# Designing a minibinder against a Sen15 domain

The surface covered by the binder combines an exposed strand edge, the largely hydrophobic face of a helix, and neighbouring loops. It belongs to a tRNA-splicing endonuclease subunit Sen15 domain-containing protein from Xylariomycetidae. All structures and binding changes here are computed by a model that scores predicted interfaces, and none is measured.

Target sequence: MEKQTHTHDLVAAVYENLENQQDWTSLKKHVFAPESNKPFPRPLISGLPPRRIYIHPDDQIEMIKNNTMNAAAQTPEVEWVLSTSLNETISLEFLSAIFDTMDRPSGLPSGRSKRLLLAVRHDDSTVVYYFVHDGIVKPRQN

Starting binder, 89 residues: QRLLLESSDSVTIDLSDDPAERAEAARQLRRALPRQQPPEGDRNFFGFGLTDKDRPFYIEFEGRDSNGRILTEDEAFRALLEFLASLAQ

Predicted starting complex, target first:
Amino acid sequence: MEKQTHTHDLVAAVYENLENQQDWTSLKKHVFAPESNKPFPRPLISGLPPRRIYIHPDDQIEMIKNNTMNAAAQTPEVEWVLSTSLNETISLEFLSAIFDTMDRPSGLPSGRSKRLLLAVRHDDSTVVYYFVHDGIVKPRQN
Amino acid sequence: QRLLLESSDSVTIDLSDDPAERAEAARQLRRALPRQQPPEGDRNFFGFGLTDKDRPFYIEFEGRDSNGRILTEDEAFRALLEFLASLAQ
């Protein structure tokens, strides 16, 4: 009971940050995966950032070659967010369960990993975001 | 569970349930992570791998705060170390 209330407040805080501070649109809270209807171990948020925040390294090479990087930056993709608190303990088994429940995005090439944004809420209510990939990925270029 | 730092050297850090040992591991990781050169443009990030029972995860750290500001390198390393200290084994 108390744990579920804390998780609900955490998800709401991240949702508010994405909407009001990061300017995301089309935000949705998901208790169940949309296609499989499997329950997530914790509700996820999906939404559309104001600009593209991730470009796969192989696509980046192609976009530089074709001089389309600026256009790609203007065309965001829907991203998925897992809300966590710095004060909680999570396990790699928990991350596995989240990824196993996530639907594979339409159009994701078969050799590419699922990804999500990990939102970590700190003690001062600052939220820090990291990309997490389910699999080995080449680092993005600096 | 082991944290392997892929970008600079083969630093293996066993994450413990003991908070003091986790804090020391995070400190050692901070000392082992190389400072990234400022990229052309404004991005300042790096990545590392975690493996659980032969299932790899890769975490990229671009380092943005709740206002969307890209963190300085020192802020990003501090946030990363605090996050790594929170991981369970």

Each round makes substitutions in the incumbent, the best binder so far, and compares the result with it.

## Round 1

Problem: Binder Arg55 hydrogen-bonds to target Ser96 and forms salt bridges with Asp100 and Asp134. What does R55Q do?

Solution: Predicted binding is reduced, and the starting design stays. The variant cannot be placed reliably on the target. Glutamine is shorter and neutral, so losing the charge pairing with the aspartates is the likely cause.

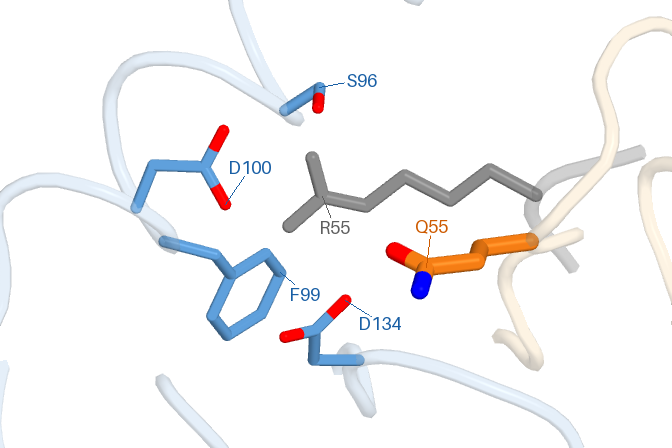
R55Q near target Ser96, Asp100 and Asp134, with the old side chain gray, the new one orange and target residues blue. These views use one predicted model apiece and draw its polar contacts as dashes; some don't hold up in repeat predictions, and the text doesn't count them.

## Round 2

Problem: Binder Arg55 pairs with the target's aspartates, Pro56 and Tyr58 make backbone hydrogen bonds to target Gly135 and His133, and Asn67 grazes Gln21 and Gln22. How do R55N, P56Q, Y58K and N67L fare together?

Solution: The variant is a poorer predicted binder, with an uncertain pose, and is dropped. Removing Arg55's charge again could be enough, though the other substitutions may contribute.

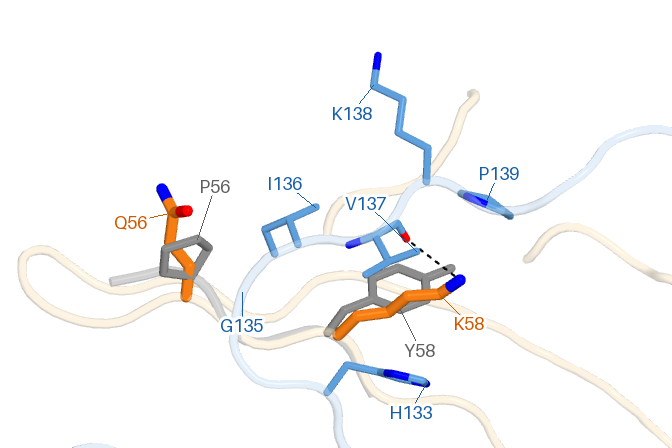
Y58K and P56Q beside target His133, Gly135 and Ile136.

## Round 3

Problem: Binder Phe57 lies against target Leu92, Leu95, Ser96 and Phe99. Gln1 brushes target Leu92, Asp65 hydrogen-bonds through its backbone to Gln22, and Glu62 has no lasting partner. What follows from Q1E, F57K, E62K and D65V?

Solution: Predicted affinity falls, so the incumbent remains. No dependable pose emerges. A charged lysine plausibly suits the hydrophobic helix face badly, but F57K is not tested alone.

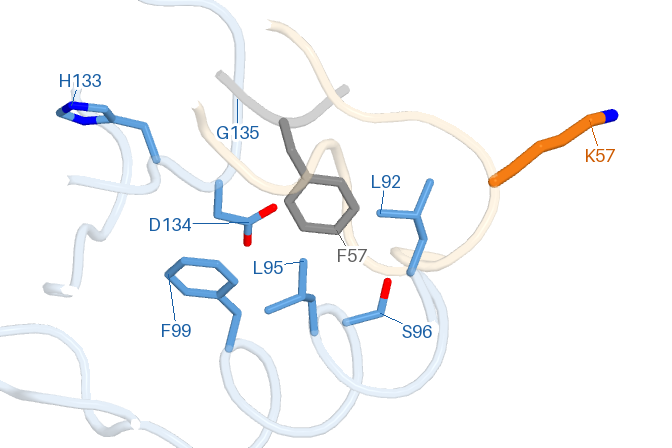
F57K near target Leu92, Leu95 and Phe99, with the variant laid onto the earlier pose.

## Round 4

Problem: Binder Phe45 rests on target Arg140, while Tyr58 packs against His133 and pairs with its backbone. What is the effect of F45R and Y58L?

Solution: The pair is predicted to weaken binding and is discarded. Its placement is unclear. Arg45 might repel target Arg140, although this round cannot separate the substitutions.

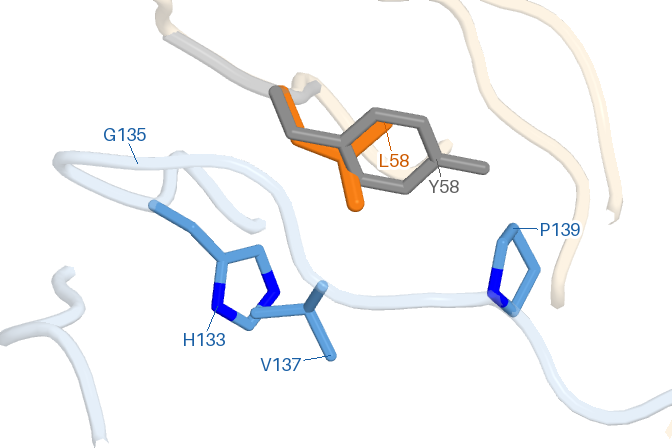
Y58L beside target His133, Gly135 and Val137.

## Round 5

Problem: Binder Leu50 touches target Leu92, and Phe83, in a binder helix, contacts target Leu118, Val120 and Tyr130. How do L50V and F83L compare?

Solution: Predicted binding is improved, and this becomes the incumbent. Val50 retains target Leu92, while Leu83 keeps only Tyr130. Elsewhere, binder Leu15 reaches target Leu92, Phe57 reaches Val132, and Ala88 gains a backbone bond to Leu92. Losses include binder Lys53's salt bridge with target Glu93. The smaller side chains may let the binder settle differently, but neither can take sole credit.

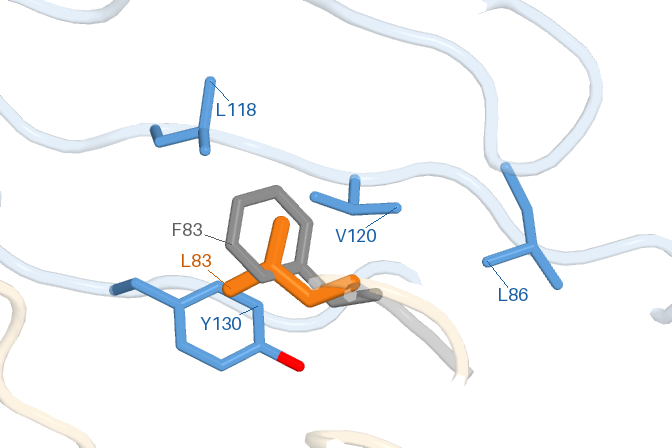
F83L among target Leu86, Leu118, Val120 and Tyr130.

## Round 6

Problem: Binder Phe57 covers the target's helix face, Leu83 meets target Tyr130, Ala88 bonds to the backbone of Ile90 and Leu92, and Asn67 skims Gln21. What happens with F57N, N67Y, L83V and A88L?

Solution: Predicted affinity falls sharply, and the set is rejected. The model finds no convincing pose. Small, polar asparagine probably cannot replace the ring's hydrophobic packing, though the blame may be shared.

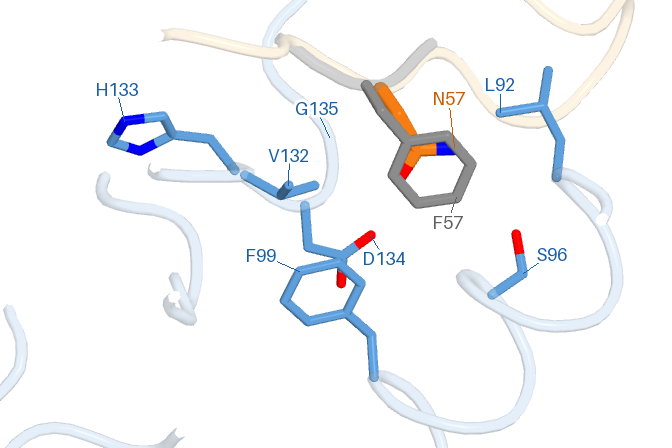
F57N near target Leu92, Phe99 and Val132.

## Round 7

Problem: Binder Ala88 holds the target's Ile90 and Leu92 through backbone hydrogen bonds. What does A88R change?

Solution: This is a better predicted binder and takes over as incumbent. Arg88 preserves those bonds and adds packing against target Thr89, which its long side chain presumably makes possible. The gain comes despite binder Glu60 losing its salt bridge to target Arg140 and Ser66 its hydrogen bond to Val127.

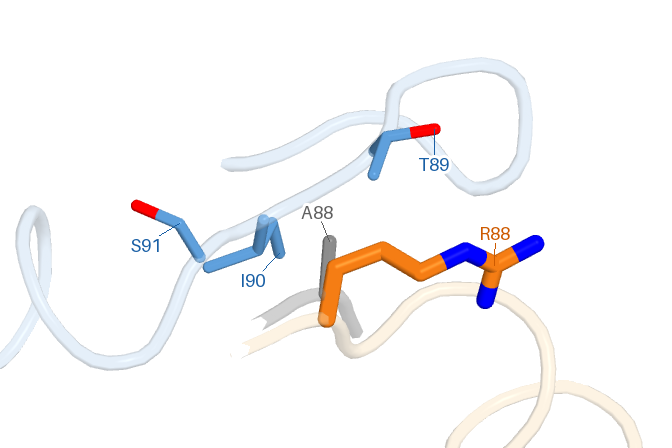
A88R beside target Thr89, Ile90 and Ser91.

## Round 8

Problem: Binder Arg55 pairs with target Asp100 and Asp134, Asp52 touches Leu92, and Ser66's backbone bonds to Gln22. Binder Gln1 has no regular partner. How do Q1E, D52E, R55D and S66T perform?

Solution: Predicted binding is greatly reduced, leaving the incumbent in place. The pose is unresolved. Asp55 would put negative charge beside the target's aspartates, a likely liability consistent with the earlier replacements of Arg55.

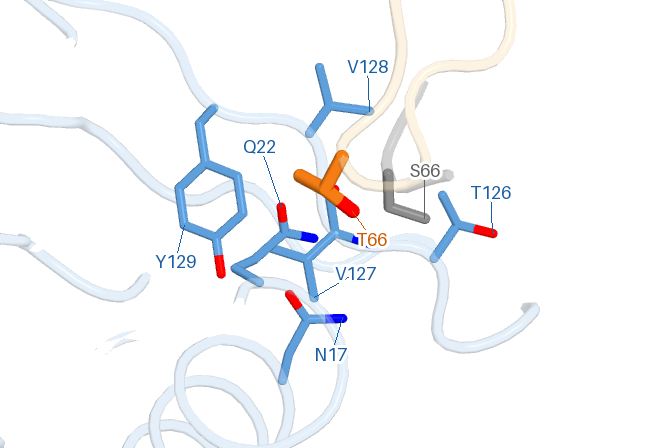
S66T near target Asn17, Gln22, Thr126 and Val127.

## Round 9

Problem: Binder Tyr58 pairs with target His133 and packs against it, Ile136 and Val137. Binder Ser86 makes a backbone bond to target Ile90. What comes of Y58L and S86R?

Solution: Predicted affinity rises, and both are carried forward. Leu58 keeps the tyrosine's contacts. Arg86 retains the Ile90 bond, lies against target Leu86 and hydrogen-bonds to its backbone, which may explain the gain. Since Y58L is tolerated here, F45R looks the likelier culprit in round 4, although the surrounding sequence differs.

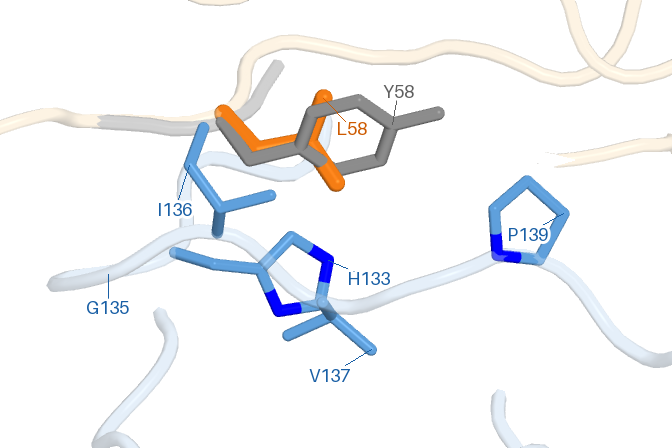
Y58L beside target His133, Ile136 and Val137.

## Round 10

Problem: Binder Ile59 nestles against target Tyr130 and Val132, whereas Leu3 has no consistent contact. What do L3F and I59D do?

Solution: The variant is far inferior by the score and is set aside. It has no trustworthy pose. Burying an aspartate against those hydrophobic side chains would be costly, making I59D the stronger suspect.

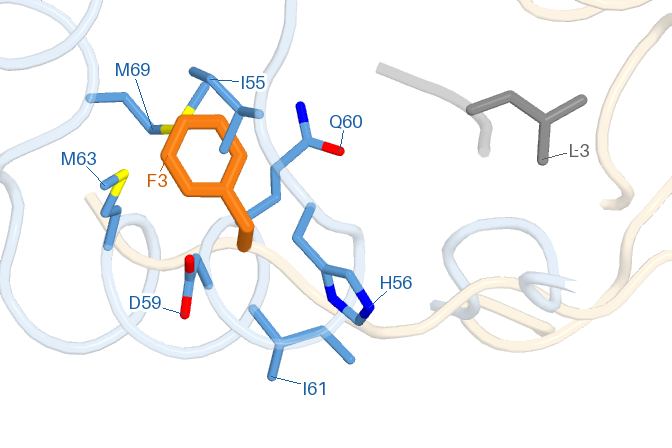
L3F near target Ile55, Gln60 and Met69, with the variant laid onto the earlier pose.

## Round 11

Problem: Neither Gln1 nor Arg2 of the binder holds a stable contact with the target. What results from Q1E and R2Y?

Solution: Predicted binding is essentially unchanged, so the incumbent stands. Glu1 remains free, and Tyr2 only grazes target Gln60, Met69 and Ala73. This end appears to contribute little, which also makes Q1E an unlikely cause of the earlier losses.

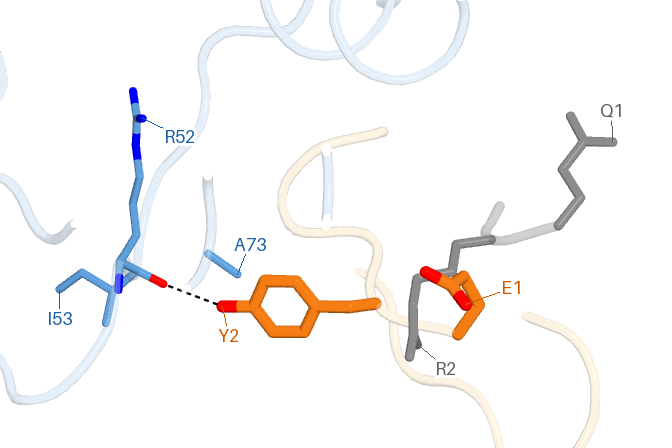
R2Y and Q1E near target Arg52, Ile53 and Ala73, with the old binder laid onto the new pose.

## Round 12

Problem: Binder Glu60 pairs with target Phe131's backbone and hydrogen-bonds to His133. Binder Leu83 contacts target Tyr130, Asp52 meets Leu92, and Glu6 brushes Pro139 and Asn142. How do E6D, D52E, E60D and L83K fare?

Solution: They are predicted to weaken binding severely and are not kept. No clear pose is found. Lys83 would bring charge into a hydrophobic patch, and the shorter Asp60 might miss target His133, but their effects cannot be separated.

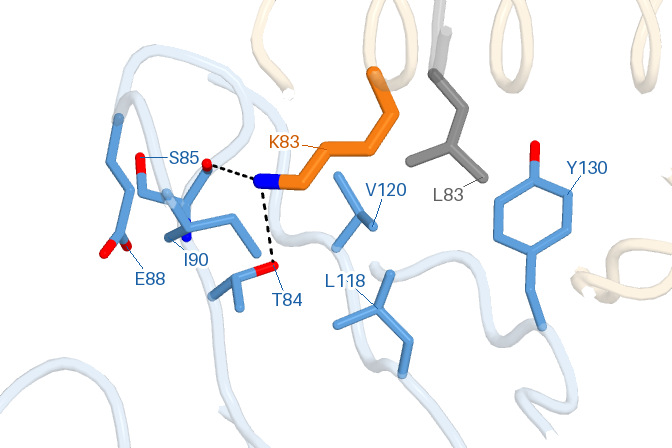
L83K near target Ile90, Leu118, Val120 and Tyr130.

## Round 13

Problem: Binder Asp52 touches target Leu92 and Phe61 touches Tyr130, while Gln1 and Glu62 lack steady partners. What is the effect of Q1L, D52G, F61V and E62Y?

Solution: Predicted affinity rises substantially, giving a new incumbent. Tyr62 packs against target Ile53, Tyr129 and Phe131 and bonds to Tyr129's backbone, extending the strand pairing. Val61 keeps target Tyr130, Gly52 scarcely reaches Leu92, and Leu1 stays free. Binder Asp65 and Ser66 gain contacts with target Thr126 and Val127, respectively, while Glu60 stops packing against His133. Tyr62's ring covering a hydrophobic patch is the most plausible explanation, though it is not isolated.

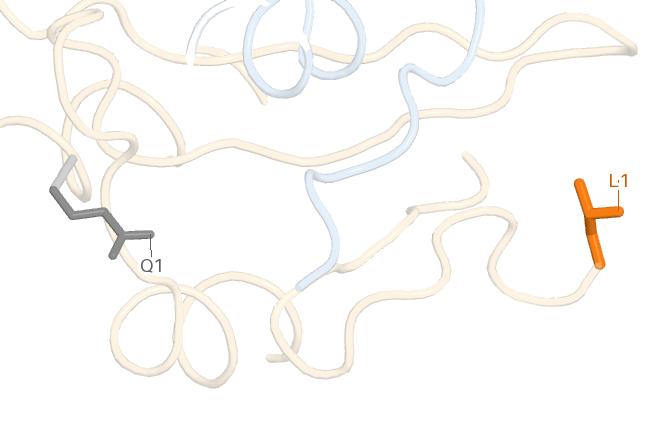
Q1L, with the old binder laid onto the new pose and no target residue close enough to draw.

## Round 14

Problem: Binder Arg88 lies against target Thr89, Leu87 against Ile90, and Pro56 against Ile136. Binder Ser7 has no fixed partner. What follows from S7T, P56A, L87I and R88S?

Solution: The result is a much poorer predicted binder, and the incumbent holds. Ser88 keeps the backbone bonds but loses target Thr89, and Ile87 shifts from Ile90 to Leu92. Ala56 preserves proline's contacts, Thr7 stays free, and binder Asp65 leaves target Thr126. Lost packing along the target's Thr89–Ile90 loop is a likely cause, in line with round 7.

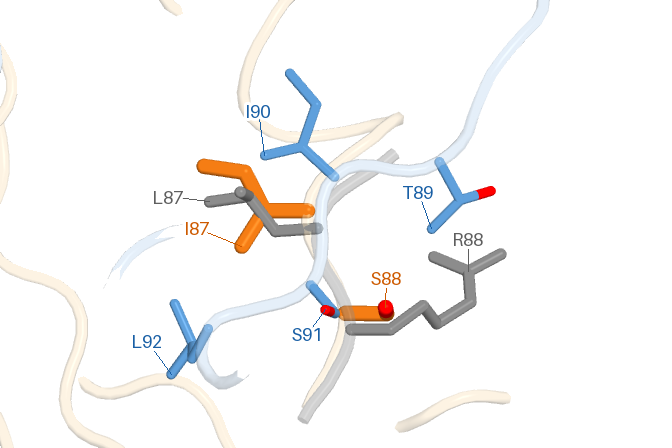
R88S and L87I beside target Thr89, Ile90, Ser91 and Leu92.

## Round 15

Problem: The binder's terminal Gln89 forms backbone hydrogen bonds with target Leu92 and Glu93. What does Q89N do?

Solution: Predicted affinity stays about level, and the substitution is not adopted. Asn89 loses those bonds and only skims target Ser91 and Leu92, while binder Arg86 gains contact with target Val120. The terminal bonds may matter little, or the new packing may offset their loss.

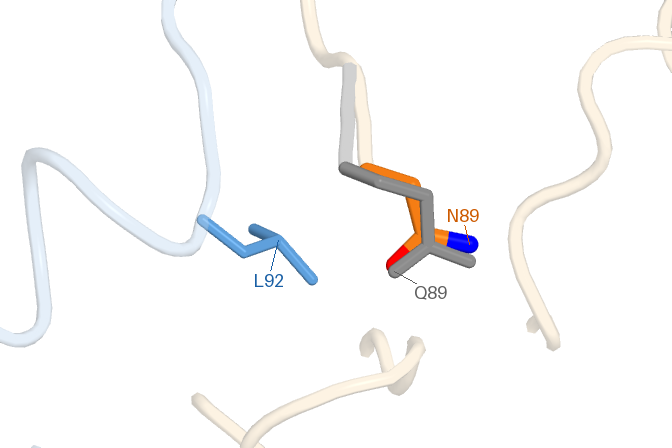
Q89N beside target Leu92.

## Round 16

Problem: Binder Pro56 bonds to target Gly135's backbone and rests on Ile136, while Glu82 lightly touches Leu86 and His122. How do P56S and E82A compare?

Solution: The variant is roughly equal by the score, so the incumbent is retained. Ser56 keeps proline's contacts, Ala82 has no lasting ones, and binder Leu3 picks up target Pro57. Neither original side chain seems essential, which also points away from P56A as the trouble in round 14.

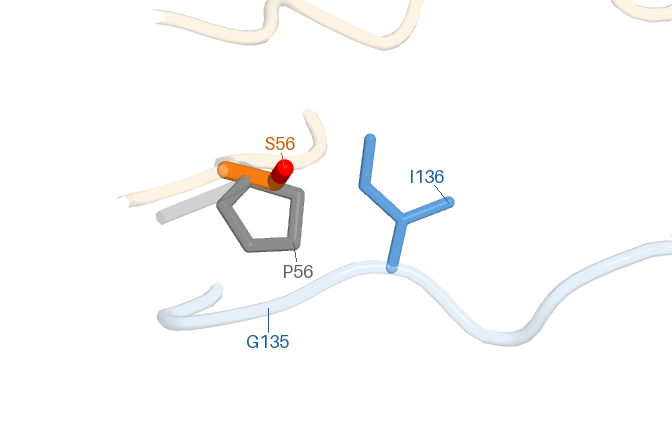
P56S beside target Gly135 and Ile136.

## The resulting design

The best design is the incumbent from round 13, carrying Q1L, L50V, D52G, Y58L, F61V, E62Y, F83L, S86R and A88R. It is a far better predicted binder than the start, and its interface is modelled with confidence.

Final sequence: LRLLLESSDSVTIDLSDDPAERAEAARQLRRALPRQQPPEGDRNFFGFGVTGKDRPFLIEVYGRDSNGRILTEDEAFRALLELLARLRQ

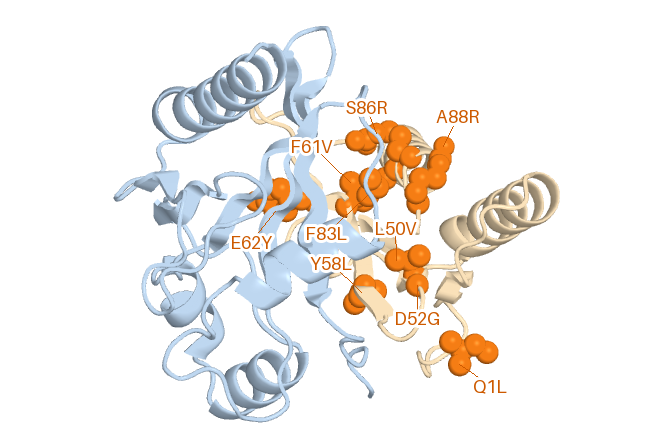
The whole final complex, with the target pale blue, the binder pale orange and side chains that differ from the start as orange spheres.

## What this target wants from a binder

The predictions favor a binder strand, positions 56 to 62, whose backbone pairs with target Gly135, His133, Phe131 and Tyr129. Along it, they favor a large hydrophobic residue at 57 against the target's Leu92–Phe99 helix face, an aliphatic one at 59 against Tyr130 and Val132, and tyrosine at 62 over Ile53, Tyr129 and Phe131. Glu60 supplies a hydrogen bond to target His133, and smaller hydrophobic residues suffice at 58 and 61. Just before the strand, Arg55 provides positive charge for target Asp100 and Asp134.

Near the binder's C-terminus, the favored combination is leucine at 83 and 87 with arginine at 86 and 88. The leucines cover target Tyr130 and Ile90, while the arginines reach Leu86 and Thr89 and keep their backbone bonds to the target.

The predictions argue against removing Arg55's charge. Less certainly, because these changes come in groups, they disfavor polar or charged residues at 57, 59 and 83, arginine at 45, and trimming Arg88. Binder positions 1, 2, 56, 82 and 89 appear to leave room for variation.